On this ArsR family transcriptional regulator from Aeropyrum, the nanobody covers a surface made of two strand segments and the helix and loop residues beside them. The strands offer backbone groups for hydrogen bonding and a few hydrophobic side chains, while much of the surrounding surface is charged.

Target sequence: MGSTPDSIAGKEEGIVEEEGVMYVRGYRHIAKVAHALANETRTRIIELLADGPKTLDELSEVLGQSKANISSQIRKLEEIGIVVPRYQPGDRGIRKTVELRARRIVLMLE

Starting nanobody: QVQLVESGGGLVQVGGSLRLSCVVSGSTFSDNPIGWYRQAPGKRREMVADINRYGVAIYAGSVKGRFTISRDNAKKTSYLQMNNVKPEDTGVYYCRLFASGSYWGQGTQVTVSS

Modelled complex:
């Protein structure tokens, strides 16, 4: 049994993730999330990750930006928790990728 | 070498509380997210909560408001405070460190009895 209705409807501040949706409540959390999204490069990164996990090299190549810049932008997304590292089998052992936690963000303004 | 050791599991009454601990050795704990997962019999392992190096905690909807994840970087330890436990919380609880690879502990059993 999930507690989805009670958890989502509750007044406790914080972040809940359920079925690919990130629910954000509380003015500090909302401000941090909104700030992280207020950048065109970061929203393009999110769009690319919607297709599945990607390496920094893949993102750098598609976006035409340096790996250093991509790494910096990924860090800002990681700070709000929408991006997580993933470790998957690859051709030569474990492959580190970056993955999108959620495809929707709901800001609970109550 | 990275090792994760969970502790604090056991038998707990419905509505009760239990605190799980995960001690990490041999890694740069403070730089990496750490999370708690659980697996009930016959079910897939599912995320319960995780907390990143910035202190941002994210929870599964089924535990939000009842469980609290925290970390103490000085002790290289993550805690999962489980309050108001339900029978559905029964399972093996694993901690996971997201470092240069994914590292898991051996798990600690939590059993919620009526």
């Amino acid at each position: 049994m999930g507690s989805t209705p009670d958890s989502i409807a509750g007044k406790e501040e914080g972040i809940v993730e359920e079925e690919g949706v990130m629910y954000v409540r509380g003015y500090r959390h909302i401000a941090k999330v909104a700030h992280a999204l207020a950048n065109e490069t970061r929203t393009r990164i999110i769009e690319l990750l919607a297709d599945g996990p990607k390496t920094l090299d893949e993102l750098s190549e598609v976006l035409g930006q340096s790996k250093a810049n991509i790494s910096s932008q990924i860090r800002k997304l990681e700070e709000i928790g929408i991006v997580v590292p993933r470790y998957q089998p690859g051709d030569r052992g474990i492959r580190k990728t970056v993955e999108l936690r959620a495809r929707r963000i709901v800001l609970m303004l109550e | 070498q990275v090792q994760l050791v969970e502790s604090g599991g056991g038998l707990v009454q419905v509505g009760g509380s239990l605190r799980l601990s995960c001690v990490v050795s041999g890694s740069t704990f403070s730089d990496n997210p750490i999370g708690w997962y659980r697996q009930a019999p016959g079910k897939r392992r599912e995320m319960v909560a995780d907390i990143n190096r910035y202190g941002v905690a994210i929870y599964a909807g089924s535990v939000k408001g009842r469980f609290t994840i925290s970390r103490d970087n000085a002790k290289k330890t993550s805690y999962l405070q489980m309050n108001n436990v339900k029978p559905e919380d029964t399972g093996v609880y694993y901690c996971r460190l997201f470092a240069s690879g994914s590292y898991w502990g051996q798990g600690t059993q939590v059993t919620v009895s009526s």

Residues are numbered sequentially along each chain, not by an antibody scheme. All structures here are computational predictions, and every outcome is computed from the modelled interface rather than measured.

At the start, most contacts come from the binder's CDR2 loop. Its D50 forms a salt bridge with target R101, its I58 lies against target I15, G81 and R101, and its Y59 makes backbone hydrogen bonds with target I15 and E17. Two binder arginines, R53 and R96, sit near like charges on the target, R75 and R86 respectively. Each mutant is compared with the reference, meaning the best design so far.

## G101W in CDR3

The G101W mutant is predicted to bind worse than the starting design. The binder's G101 only grazes target Y87, and with tryptophan in its place the complex has no reliable predicted arrangement. Glycine fits tight spaces and allows unusual backbone angles, so a large ring may crowd or reshape the loop, though there are no trustworthy contacts to confirm this.

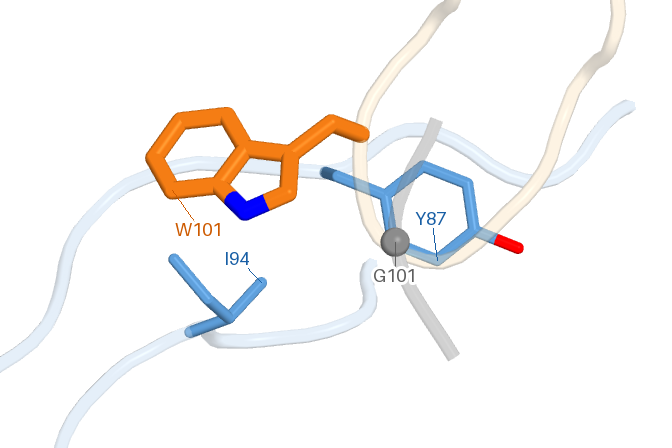
G101W beside target Y87 and I94, with the old side chain in gray, the new one in orange and target residues in blue. Here and below, any dashes link polar atoms that lie close in one sampled model; the text follows the consensus of the predictions, so the two can differ.

## Y54W in CDR2

With Y54W, the nanobody is predicted to bind better. The tyrosine rests on target E79 alone, whereas tryptophan spans both R75 and E79, one helical turn apart. Long charged side chains have hydrocarbon stems, and the broader ring probably covers more of them. Binder N52 also gains a hydrogen bond to the backbone of target E79, while binder G61 loses one to target S7. Y54W joins the reference.

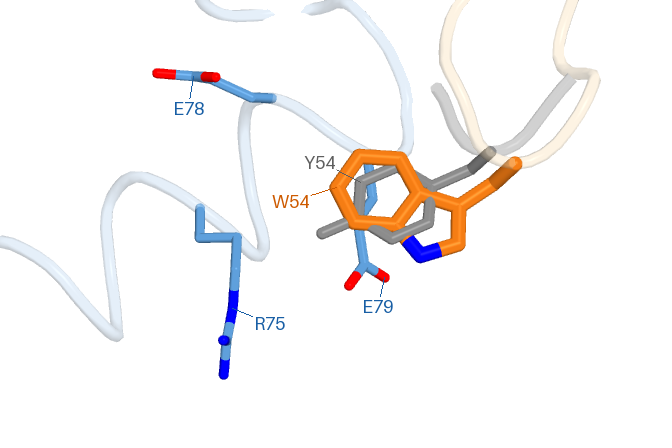
Y54W with target R75, E78 and E79.

## S100V in CDR3

S100V leaves predicted binding about the same. The binder's serine brushes target Y87 and I94, and the valine brushes only Y87. In this pose the position seems too loosely engaged for a more hydrophobic side chain to matter, and the reference keeps serine.

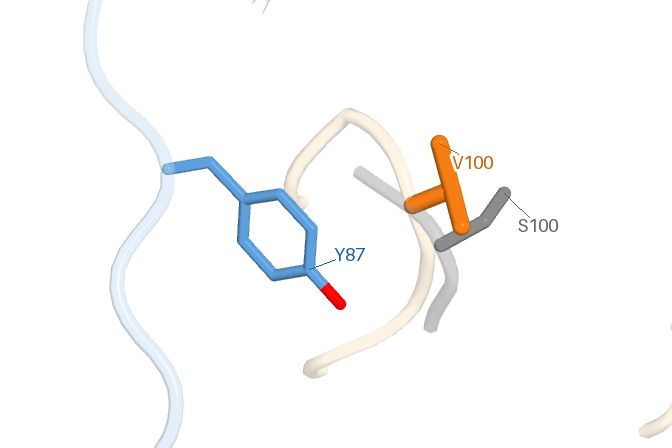
S100V with target Y87.

## P33L in CDR1

The P33L mutant is predicted to bind better. The binder's proline has no consistent target contact, while leucine just reaches target V84. Binder F98, in CDR3, now settles against V84 as well. The benefit may come from a small hydrophobic cluster forming around that valine, or from freeing the backbone of proline's constraint. The reference becomes P33L/Y54W.

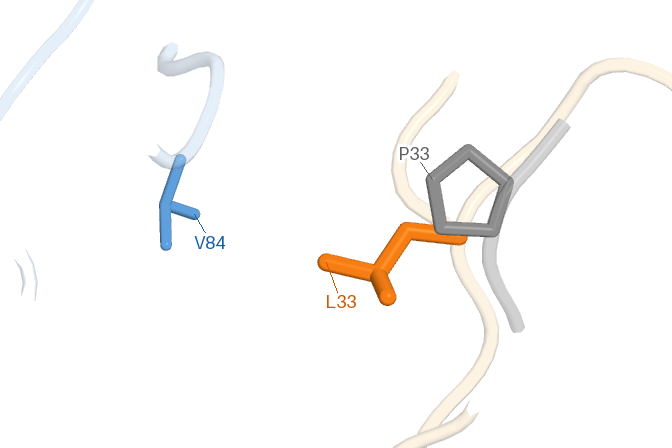
P33L with target V84.

## S100R in CDR3

Predicted binding is essentially unchanged by S100R. Like the serine it replaces, the binder's arginine makes only glancing contact with target Y87 and I94. It picks up no salt bridge, so its charge and length appear to go unused. The mutation is not kept.

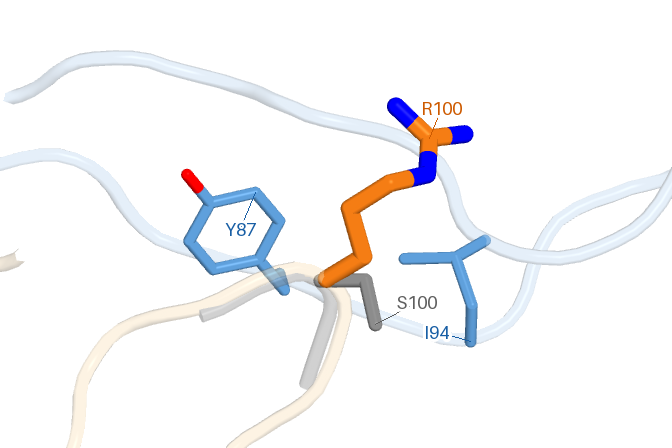
S100R with target Y87 and I94.

## V56S in CDR2

With V56S, the design is predicted to bind far worse. Binder V56 makes light contact with target I15, K32 and E79, and the serine mutant cannot be placed on the target with confidence. Such light contacts hardly explain so large a loss. One possibility is that valine, which is hydrophobic and favors an extended backbone, helps hold CDR2 in shape.

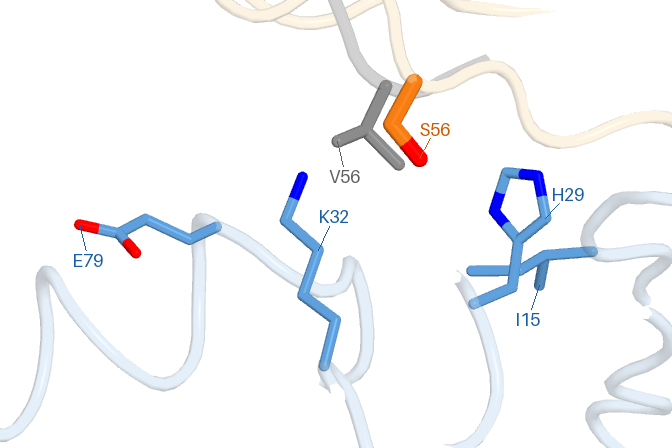
V56S with target I15, H29, K32 and E79.

## S100V on P33L/Y54W

Made on the P33L/Y54W reference, S100V is predicted to bind better. Where serine only skims target Y87 and I94, valine packs against Y87 and Q88 and forms a backbone-to-backbone hydrogen bond with Y87. Valine's preference for strand geometry may encourage this pairing.

Contacts shift elsewhere too. Binder V2, T28 and D31 come to rest on target P89, G90 and Y87 respectively, and binder N52 loses its hydrogen bond to target E79. The earlier, neutral S100V mutant differs from this one only in lacking P33L, which suggests that the leucine enables a pose in which valine is useful. The reference is now P33L/Y54W/S100V.

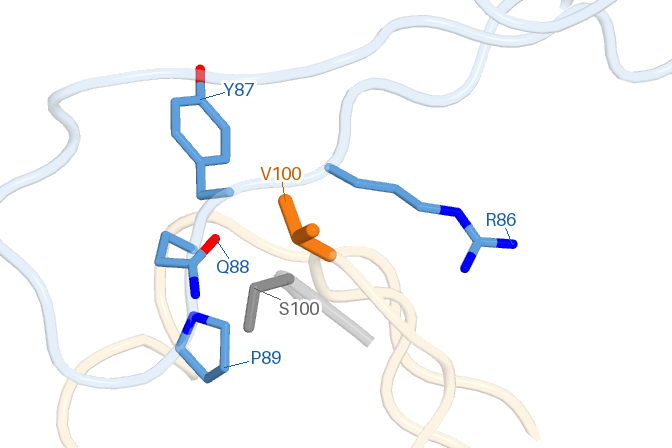
S100V with target R86, Y87, Q88 and P89, the old binder laid onto the new pose.

## F98Y in CDR3

The F98Y mutant is predicted to bind worse. Binder F98 lies against target V84, and tyrosine keeps that contact while adding one with target R86. Touching more of the target is no guarantee of improvement. The added hydroxyl gains no hydrogen bond to the target, so it may be partly shielded from water without compensation. Phenylalanine stays.

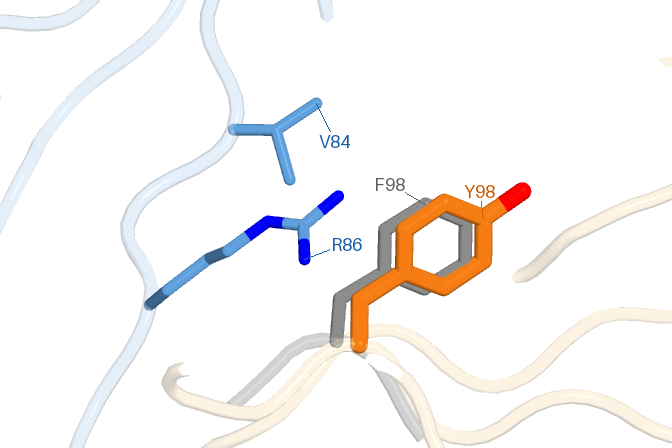
F98Y with target V84 and R86.

## Y59F in CDR2

Y59F makes little difference to predicted binding. Tyrosine and phenylalanine at this binder position form the same hydrogen bonds with target I15 and E17. These run from backbone to backbone, which likely explains why the side chain's hydroxyl is dispensable. The reference retains Y59.

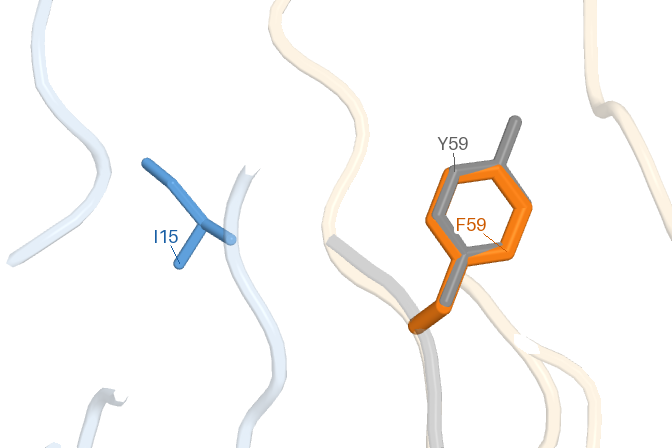
Y59F with target I15.

## S27K in CDR1

With S27K, the nanobody is predicted to bind worse. Neither serine nor lysine holds a steady contact with the target, but the neighboring binder residue T28 loses its packing against target G90. The cost therefore looks indirect, perhaps a shift in CDR1 to accommodate the long, charged side chain. Serine is retained.

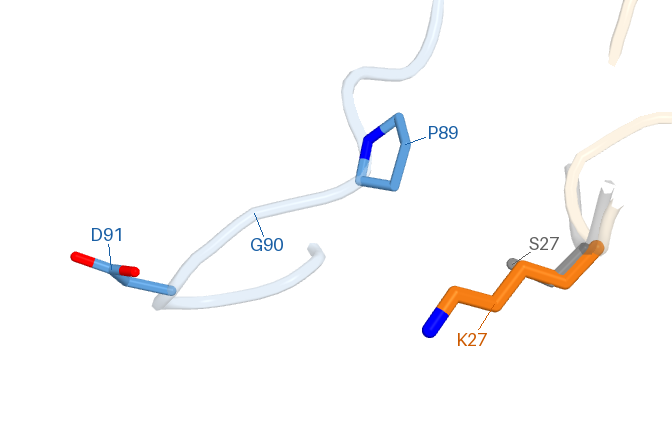
S27K with target P89, G90 and D91.

## L33I in CDR1

The L33I mutant is predicted to bind worse. In the current reference, binder L33 packs against target V84, and isoleucine does so too. The one new feature is that binder R53 moves close to target R75, a potentially repulsive pairing. Isoleucine branches nearer the backbone and may fit the site differently, but the contacts do not settle the cause. Leucine stays.

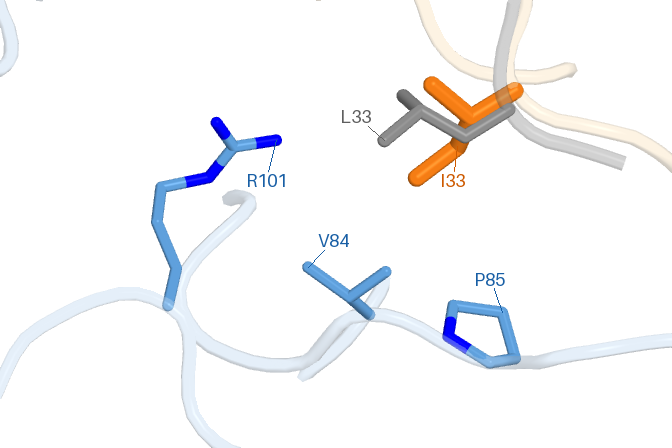
L33I with target V84, P85 and R101.

## D50P in CDR2

D50P gives a design that is predicted to bind much worse. The binder's aspartate forms the salt bridge with target R101, and the proline mutant has no dependable binding pose. Proline removes the negative charge, restricts the backbone and lacks the amide hydrogen used in strand pairing. Either the lost bridge or a distorted binder could be responsible, and this mutant cannot separate the two.

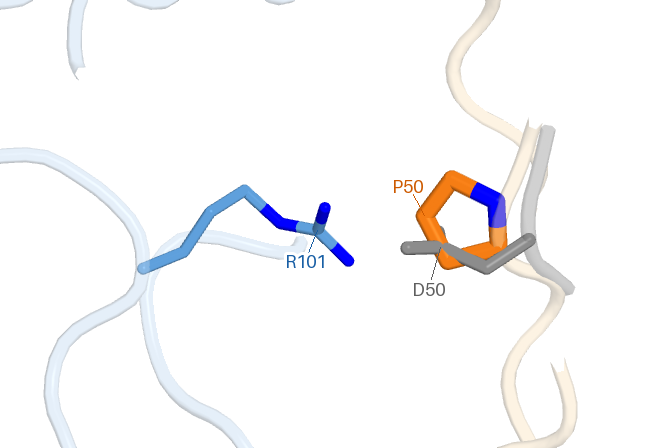
D50P with target R101, the mutant laid onto the reference's pose.

## A57T in CDR2

The A57T mutant is predicted to bind about as well as the reference. Alanine and threonine both make only marginal contact with target I15. Side chains alternate direction along an extended chain, so this one may point away from the surface that binder I58 occupies. The reference keeps alanine.

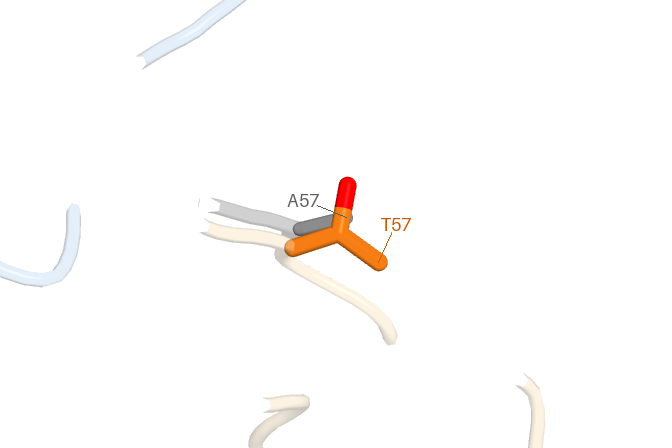
A57T, with no target residue close enough to be drawn.

## N32Y in CDR1

With N32Y, the nanobody is predicted to bind better. The binder's asparagine packs against target Y87 and hydrogen bonds to its backbone. Tyrosine gives up that bond but keeps the packing, and its aromatic ring plausibly makes a broader partner for Y87.

Around it, binder N52 regains its hydrogen bond to the backbone of target E79, and binder V100 extends onto target P89. Binder V2, T28 and D31 lose their packing contacts, and binder R53 approaches target R75. The gains apparently outweigh these costs, and N32Y enters the reference.

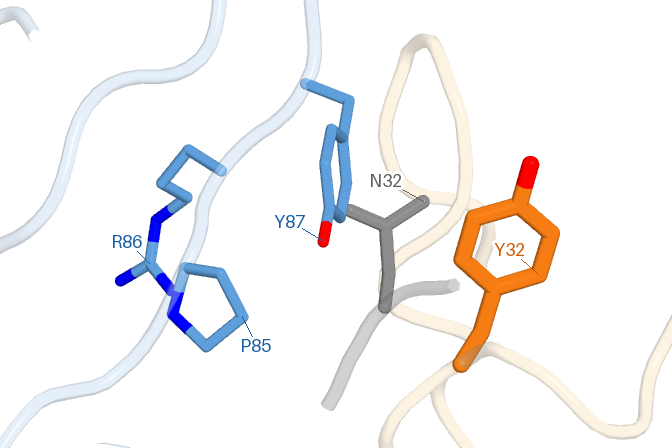
N32Y with target P85, R86 and Y87.

## I58L in CDR2

The I58L mutant is predicted to bind far worse. Binder I58 nestles among target I15, E17, G81 and R101, linking three separate stretches of the chain. Leucine keeps I15 and R101 but trades E17 and G81 for target M22. Since the two side chains have the same size and similar hydrophobicity, the loss points to a site that is selective for shape.

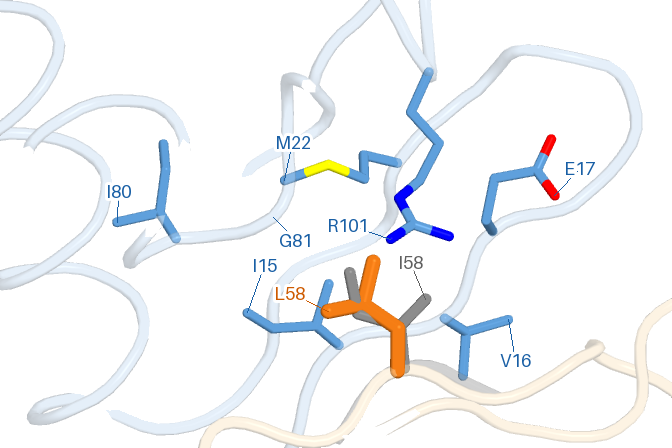
I58L with target I15, V16, E17, M22, I80, G81 and R101.

## L33K in CDR1

L33K yields a nanobody predicted to bind much worse. Binder L33 touches target V84 only lightly in this reference. Lysine puts a positive charge near target R101, and binder F98 loses its hold on V84. Repulsion and disruption of the hydrophobic cluster probably both contribute, so the reference keeps its leucine.

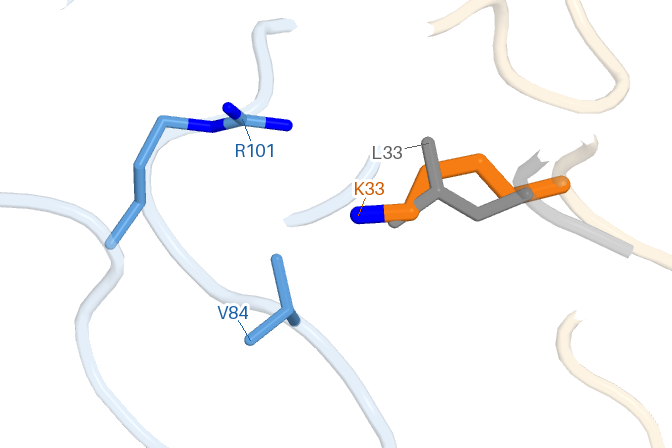
L33K with target V84 and R101.

## V100R in CDR3

The V100R mutant is predicted to bind worse. By now binder V100 packs against target Y87, Q88, P89 and I94, whereas arginine merely grazes Y87 and I94. Arginine is neutral when it replaces a loosely engaged serine, as in S100R. Here it replaces a well-seated valine, and the lost packing is the likely cost.

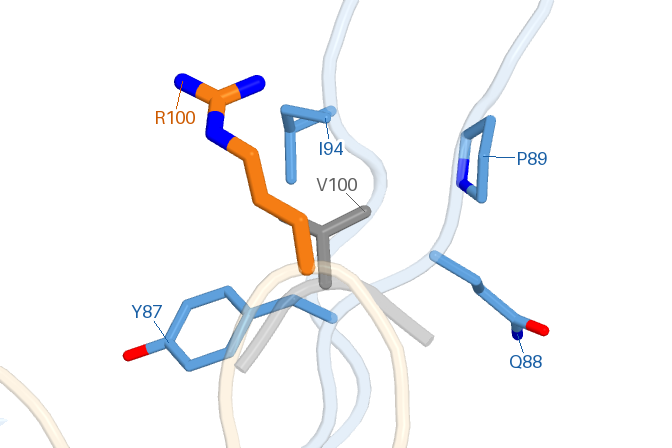
V100R with target Y87, Q88, P89 and I94.

## The resulting design

The best design is N32Y/P33L/Y54W/S100V. It is predicted to bind far better than the starting nanobody, and its interface is modelled with confidence.

Final sequence: QVQLVESGGGLVQVGGSLRLSCVVSGSTFSDYLIGWYRQAPGKRREMVADINRWGVAIYAGSVKGRFTISRDNAKKTSYLQMNNVKPEDTGVYYCRLFAVGSYWGQGTQVTVSS

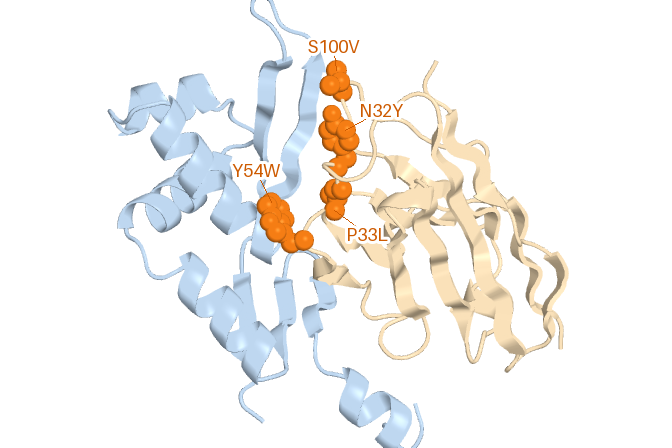
The whole final complex, with the target in pale blue, the binder in pale orange and the side chains that differ from the start as orange spheres.

## What this target wants

The predictions favor a binder anchored through CDR2. That means aspartate at 50 opposite target R101, isoleucine at 58 among target I15, E17, G81 and R101, and tryptophan at 54 across target R75, E78 and E79. Binder N52 adds hydrogen bonds to that helix's backbone. Valine is preferred to serine at 56, while position 59 works through its backbone and accepts tyrosine or phenylalanine.

Along the target strand from V84 to P89, the predictions favor hydrophobic and aromatic side chains: binder L33 and F98 near target V84, binder Y32 on target Y87, and binder V100 against target Y87 through P89 and I94. The valine helps only once L33 is present. In the final design, binder G101 supplies the backbone hydrogen bond to target Y87.

The changes most disfavored in the binder are lysine at 33, proline at 50, serine at 56 and leucine at 58. The predictions also argue against tryptophan at 101, a hydroxyl on the ring at 98, lysine at 27, isoleucine at 33 and arginine in place of a packed V100. On this surface, even a chemically conservative swap can lower predicted binding when it alters the shape of a side chain that already fits.